# Replacements in a nanobody against MiaB

The target is the tRNA-i(6)A37 modification enzyme MiaB from Cyanophyceae, possibly a single domain of it.

Target sequence: MKAAERSPRYFGRFEEVLVEGENPRDPSQVMGRTRGNRLTFFTGNLAELKGKVVKVKVTEVRPFSLTGEAVELCVSR

Starting nanobody, numbered sequentially: QVQLQESGGGLVQAGGSLRLSCAASGRTSSLRGMGWFRQAPGKEREFVATINWNIDFTYYTDSVKGRFTISRDNAKNTVYLQMNSLKPDDTAVYYCAAARKSAVLLYYEKNYAYWGQGTQVTVSS

All structures and binding effects described here are computed predictions, not measurements.

## Round 1: Phe57Lys

When Phe57Lys is applied, modelled contact with the target should weaken greatly. In the starting design, our reference, this CDR2 phenylalanine rests against the target's Phe14 and Val71. The variant has no reliable pose, probably because a charged chain suits this nonpolar patch poorly.

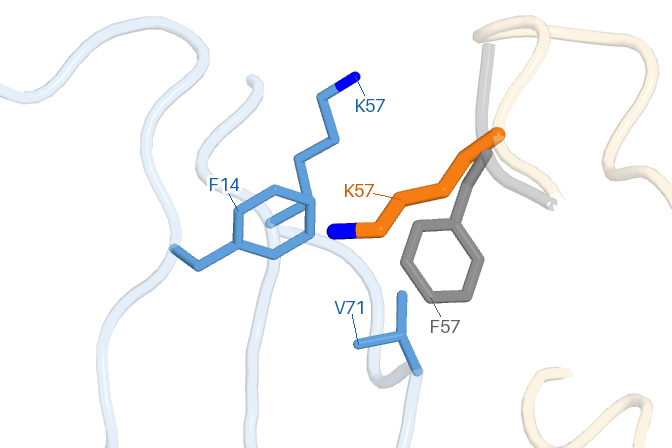
Phe57Lys overlaid on the reference pose, with the old side chain gray, the new one orange, and target Phe14, Lys57 and Val71 blue. Here and below, any dashes link polar atoms that lie close in one sampled model; the text counts only contacts that most of the models share.

## Round 2: Lys101Arg

When Lys101Arg is introduced into the reference, predicted binding is essentially unchanged. Neither side chain at this CDR3 position keeps a steady hold on the target, so the reference stays.

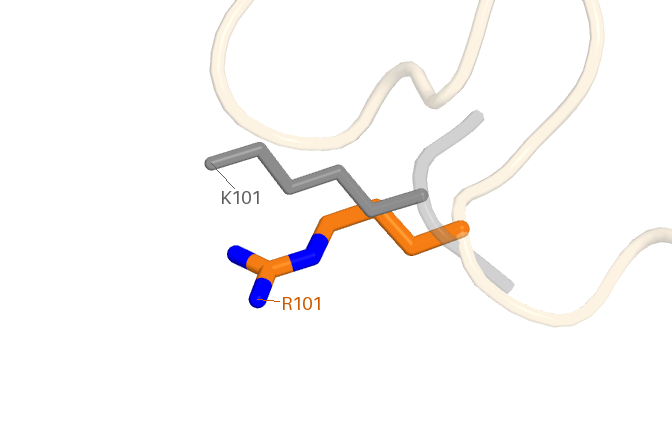
Lys101Arg, with no target residue near enough to draw.

## Round 3: Asn54Ser + Leu105Gly

The Asn54Ser + Leu105Gly variant's affinity is estimated to be far lower than the reference's. Asn54 in CDR2 only grazes target Glu69, whereas Leu105 in CDR3 lies along the target strand from Ala70 to Leu73. No dependable pose emerges. Losing the leucine side chain is the likelier cause, though the pair cannot be separated.

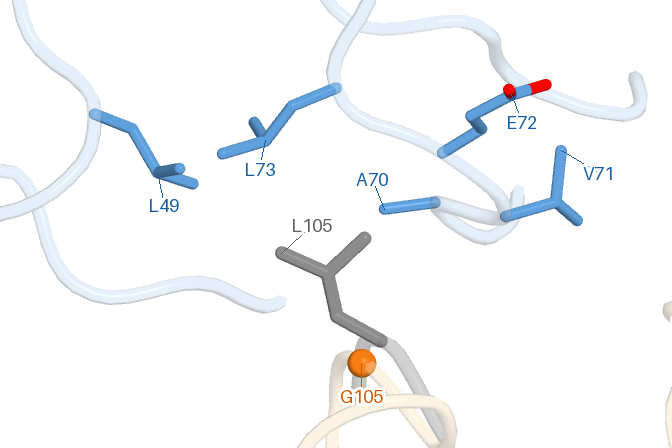
Leu105Gly overlaid on the reference pose, near target Leu49 and Ala70 to Leu73.

## Round 4: Ile55Met + Leu105Gly

After Ile55Met + Leu105Gly, the binder is predicted to bind much more loosely. Ile55 in CDR2 packs against target Lys57 and Glu69 and shares a backbone hydrogen bond with that lysine. The variant cannot be placed with confidence, but with glycine again at 105, we cannot judge methionine itself.

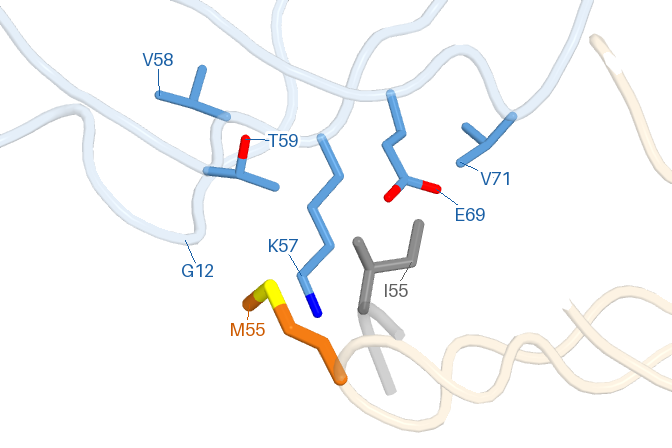
Ile55Met overlaid on the reference pose, near target Lys57, Thr59, Glu69 and Val71.

## Round 5: Asn54Ile

With Asn54Ile, contact with the target is expected to persist about unchanged. Isoleucine brushes target Glu69 just as asparagine does. The binder's Asp56 gains a backbone hydrogen bond to target Lys57, without evident benefit, and the replacement is not kept.

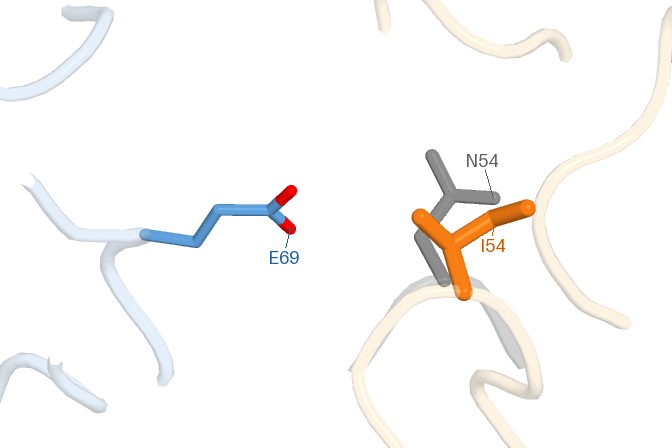
Asn54Ile beside target Glu69.

## Round 6: Leu105Trp

Introducing Leu105Trp sharply weakens predicted binding. Leucine's fit along target Ala70 to Leu73 gives way to an uncertain pose. Tryptophan is also hydrophobic, so its bulk and shape are the likely problem.

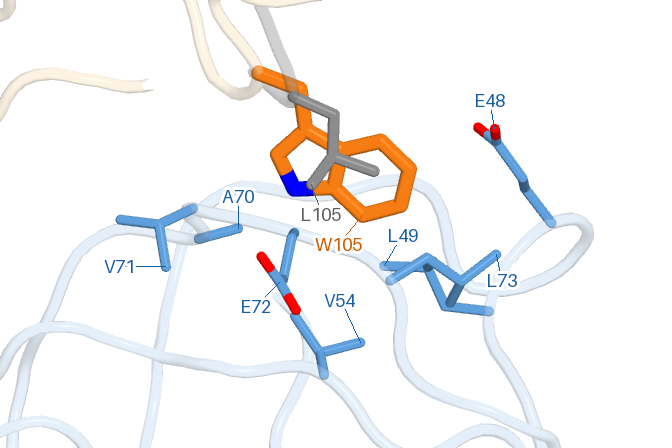
Leu105Trp near target Leu49, Val54 and Ala70 to Leu73.

## Round 7: Phe57Arg

The Phe57Arg variant's affinity is estimated to be far below the reference's. As with lysine, no credible pose remains. Both trade the ring on target Phe14 and Val71 for a positive charge, which the target's nearby Lys55 and Lys57 may also repel.

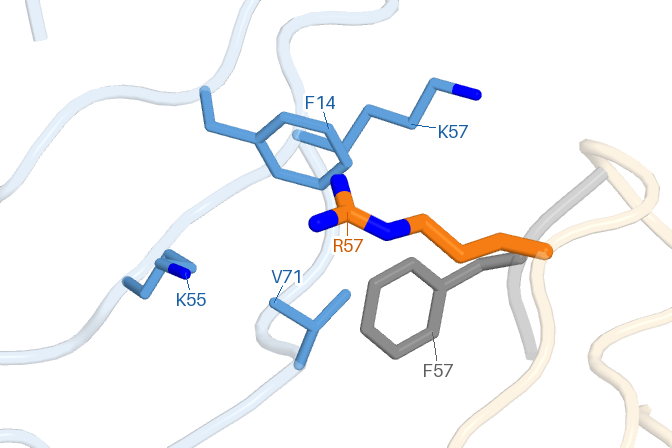
Phe57Arg overlaid on the reference pose, near target Phe14, Lys55, Lys57 and Val71.

## Round 8: Asp56Ser + Thr58Lys

After Asp56Ser + Thr58Lys, the binder is expected to bind more loosely. In CDR2, Asp56 only skims target Lys57 and Thr58 has no lasting contact, yet the variant's pose is uncertain. Such slight contacts explain little, although making the loop more positive near a target lysine may be unfavorable.

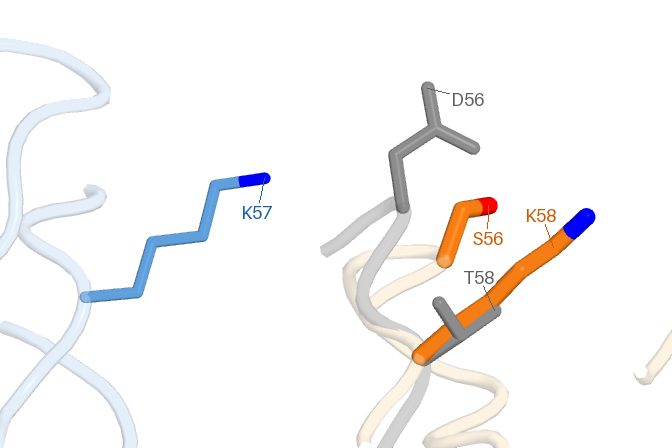
Asp56Ser + Thr58Lys near target Lys57.

## Round 9: Ile55His

When Ile55His is applied, modelled contact should weaken greatly. The binder's isoleucine probably rests on the nonpolar stems of target Lys57 and Glu69. Histidine offers a flat, polar ring instead, and no reliable pose results.

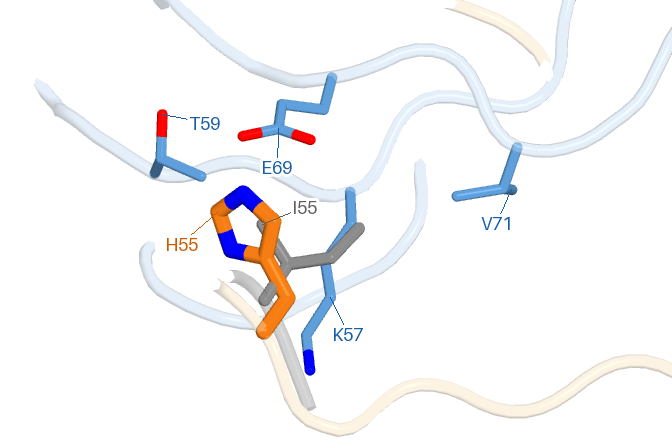
Ile55His overlaid on the reference pose, near target Lys57, Thr59, Glu69 and Val71.

## Round 10: Ile55Glu

Introducing Ile55Glu severely weakens predicted binding and leaves the pose unresolved. Glutamate could in principle pair with target Lys57, but it would also approach target Glu69, and it gives up isoleucine's nonpolar packing against both.

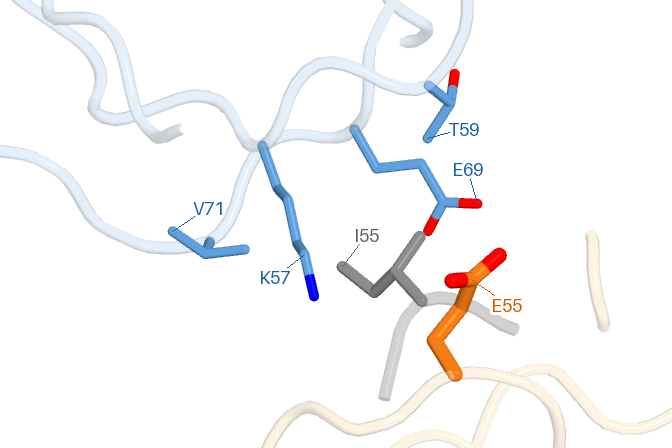
Ile55Glu overlaid on the reference pose, near target Lys57, Thr59, Glu69 and Val71.

## Round 11: Lys110Arg

The Lys110Arg variant's affinity is estimated to be close to the reference's. Lys110 in CDR3 forms a salt bridge with target Glu48, which arginine scarcely reaches. The bridge therefore seems to contribute little. The reference keeps lysine.

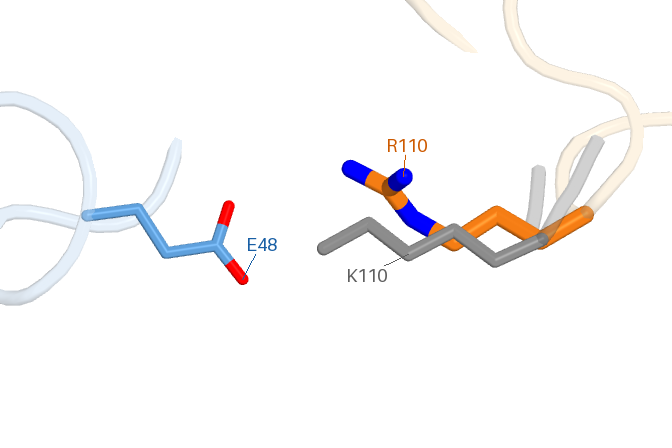
Lys110Arg beside target Glu48.

## Round 12: Ile55Phe

After Ile55Phe, the binder is predicted to bind far more loosely. Phenylalanine preserves the nonpolar character facing target Lys57 and Glu69, yet yields no trustworthy pose. Taken with histidine and glutamate, this suggests that the site needs isoleucine's compact, branched shape.

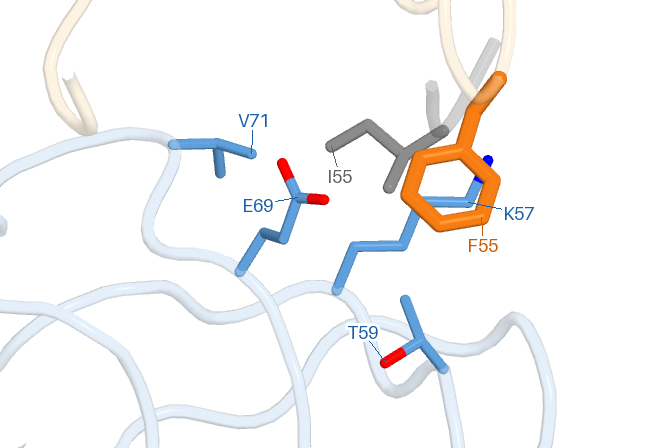
Ile55Phe overlaid on the reference pose, near target Lys57, Thr59, Glu69 and Val71.

## Round 13: Tyr107Asp + Tyr108Ser

With Tyr107Asp + Tyr108Ser, contact is expected to weaken greatly. In CDR3, Tyr107 lies against target Glu72 and hydrogen-bonds to the backbone of target Leu73, which Tyr108 just brushes. The variant has no settled pose. Removing both rings and placing an acid near target Glu72 could each contribute.

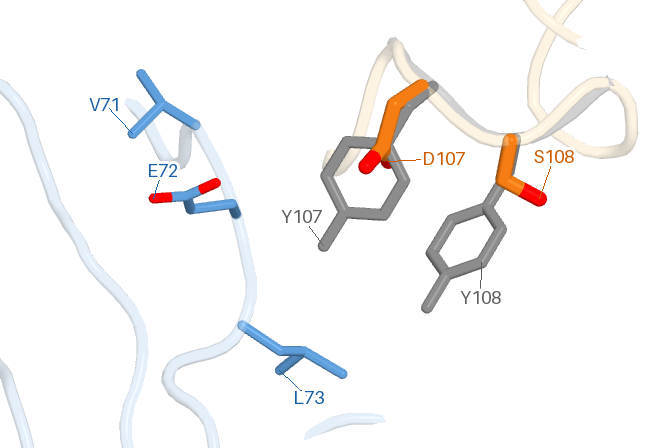
Tyr107Asp + Tyr108Ser near target Val71, Glu72 and Leu73.

## Round 14: Ser102Thr + Leu105Pro

When Ser102Thr + Leu105Pro is introduced, predicted binding improves, and the variant becomes the reference. In CDR3, Ser102 only grazes target Thr43, whereas threonine packs against the target's loop residue Gly44. Pro105 covers less of the target strand than leucine, retaining Glu72 and Leu73.

The pose also shifts. The binder's Arg32 gains a hydrogen bond to the backbone of target Thr43, and its Val104 settles against target Leu49 and Ala70. In exchange, its Ile55 loses the backbone bond to target Lys57, and its Tyr59 loses both packing and a hydrogen bond with target Glu72. Proline may stiffen the loop in a useful shape, but neither replacement can be credited alone.

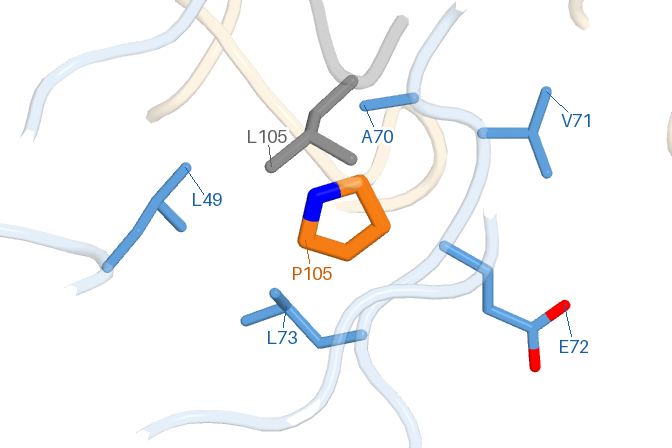
Leu105Pro near target Leu49 and Ala70 to Leu73.

## Round 15: Arg32Asp

The Arg32Asp variant's affinity is estimated to be far lower than the new reference's. Arg32 in CDR1 forms a salt bridge with target Glu69 besides bonding to the backbone of target Thr43. Aspartate can reproduce neither interaction and probably repels the glutamate. No convincing pose remains.

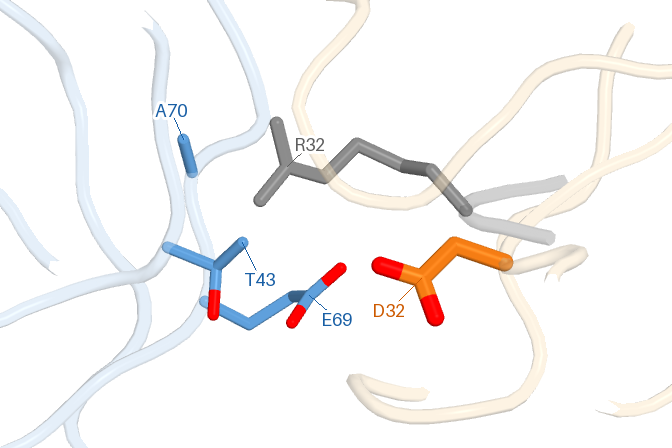
Arg32Asp overlaid on the reference pose, near target Thr43, Glu69 and Ala70.

## Round 16: Phe57Tyr

After Phe57Tyr, the binder is predicted to bind more tightly, and this becomes the reference. Tyrosine keeps the ring on target Phe14 and Val71 and adds packing and a hydrogen bond with target Glu72, presumably through its hydroxyl. The binder's Tyr59 also regains its packing on that glutamate. Unlike lysine or arginine, tyrosine adds a polar group while preserving the aromatic contact.

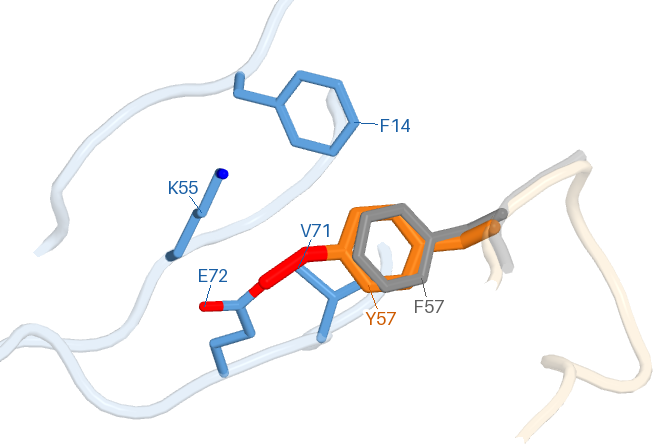
Phe57Tyr near target Phe14, Lys55, Val71 and Glu72.

## Round 17: Trp53Leu

When Trp53Leu is applied, modelled contact with the target should strengthen, and the replacement is kept. Neither residue at this CDR2 position touches the target steadily, so the effect appears indirect. The binder's neighboring Asn54 now packs against and hydrogen-bonds to target Glu69, while its Val104 loses packing with target Val71 and Glu72. The smaller side chain may let CDR2 settle closer.

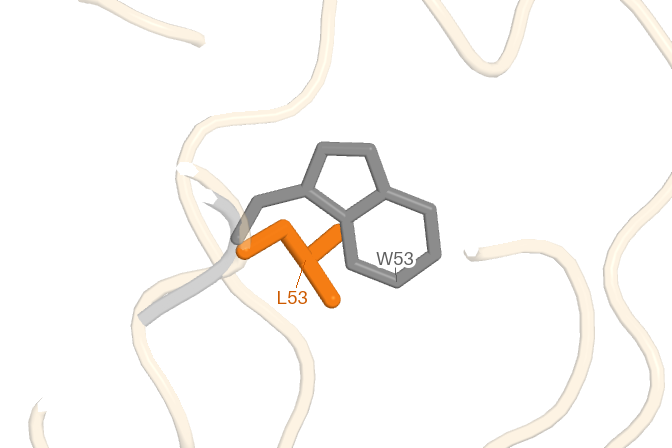
Trp53Leu, with no target residue near enough to draw.

## The resulting design

The best design carries Trp53Leu + Phe57Tyr + Ser102Thr + Leu105Pro. It is predicted to bind far better than the start, with moderate confidence in the modelled interface.

Final sequence: QVQLQESGGGLVQAGGSLRLSCAASGRTSSLRGMGWFRQAPGKEREFVATINLNIDYTYYTDSVKGRFTISRDNAKNTVYLQMNSLKPDDTAVYYCAAARKTAVPLYYEKNYAYWGQGTQVTVSS

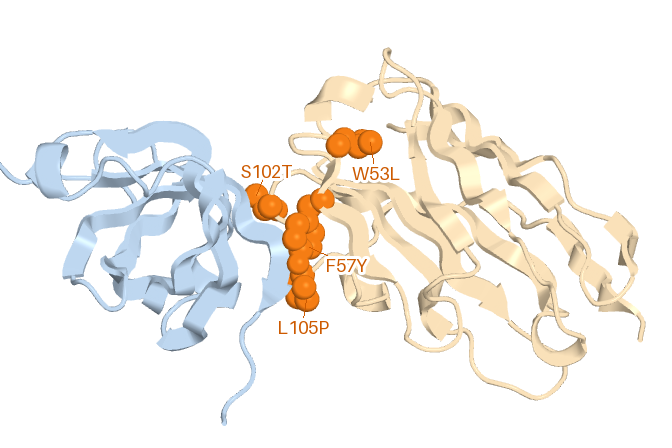
The final complex, with the target pale blue, the binder pale orange and the changed side chains as orange spheres.

## What this target wants

The predictions favor a binder that follows the target strand from Glu69 to Leu73. Target Glu69 takes a positive partner, the binder's Arg32, supported by hydrogen bonds from Asn52 and Asn54. Target Glu72 takes tyrosines, at binder positions 57, 59 and 107. The ring at 57 also covers target Phe14 and Val71, while the one at 107 bonds to the backbone of target Leu73.

Elsewhere, compact side chains are favored: the binder's Ile55 against target Lys57 and Glu69, Val104 against target Leu49 and Ala70, and Pro105 with Thr102 against target Leu73 and Gly44, respectively. Leucine is preferred to tryptophan at binder position 53, though it makes no steady contact.

On the binder, the predictions argue against an acid at 32, a ring or acid at 55, a positive charge at 57 and tryptophan at 105. Glycine at 105, Asp56Ser + Thr58Lys and Tyr107Asp + Tyr108Ser also look unfavorable, though the evidence comes only from paired replacements. Exchanging lysine for arginine at 101 or 110 offers no predicted gain.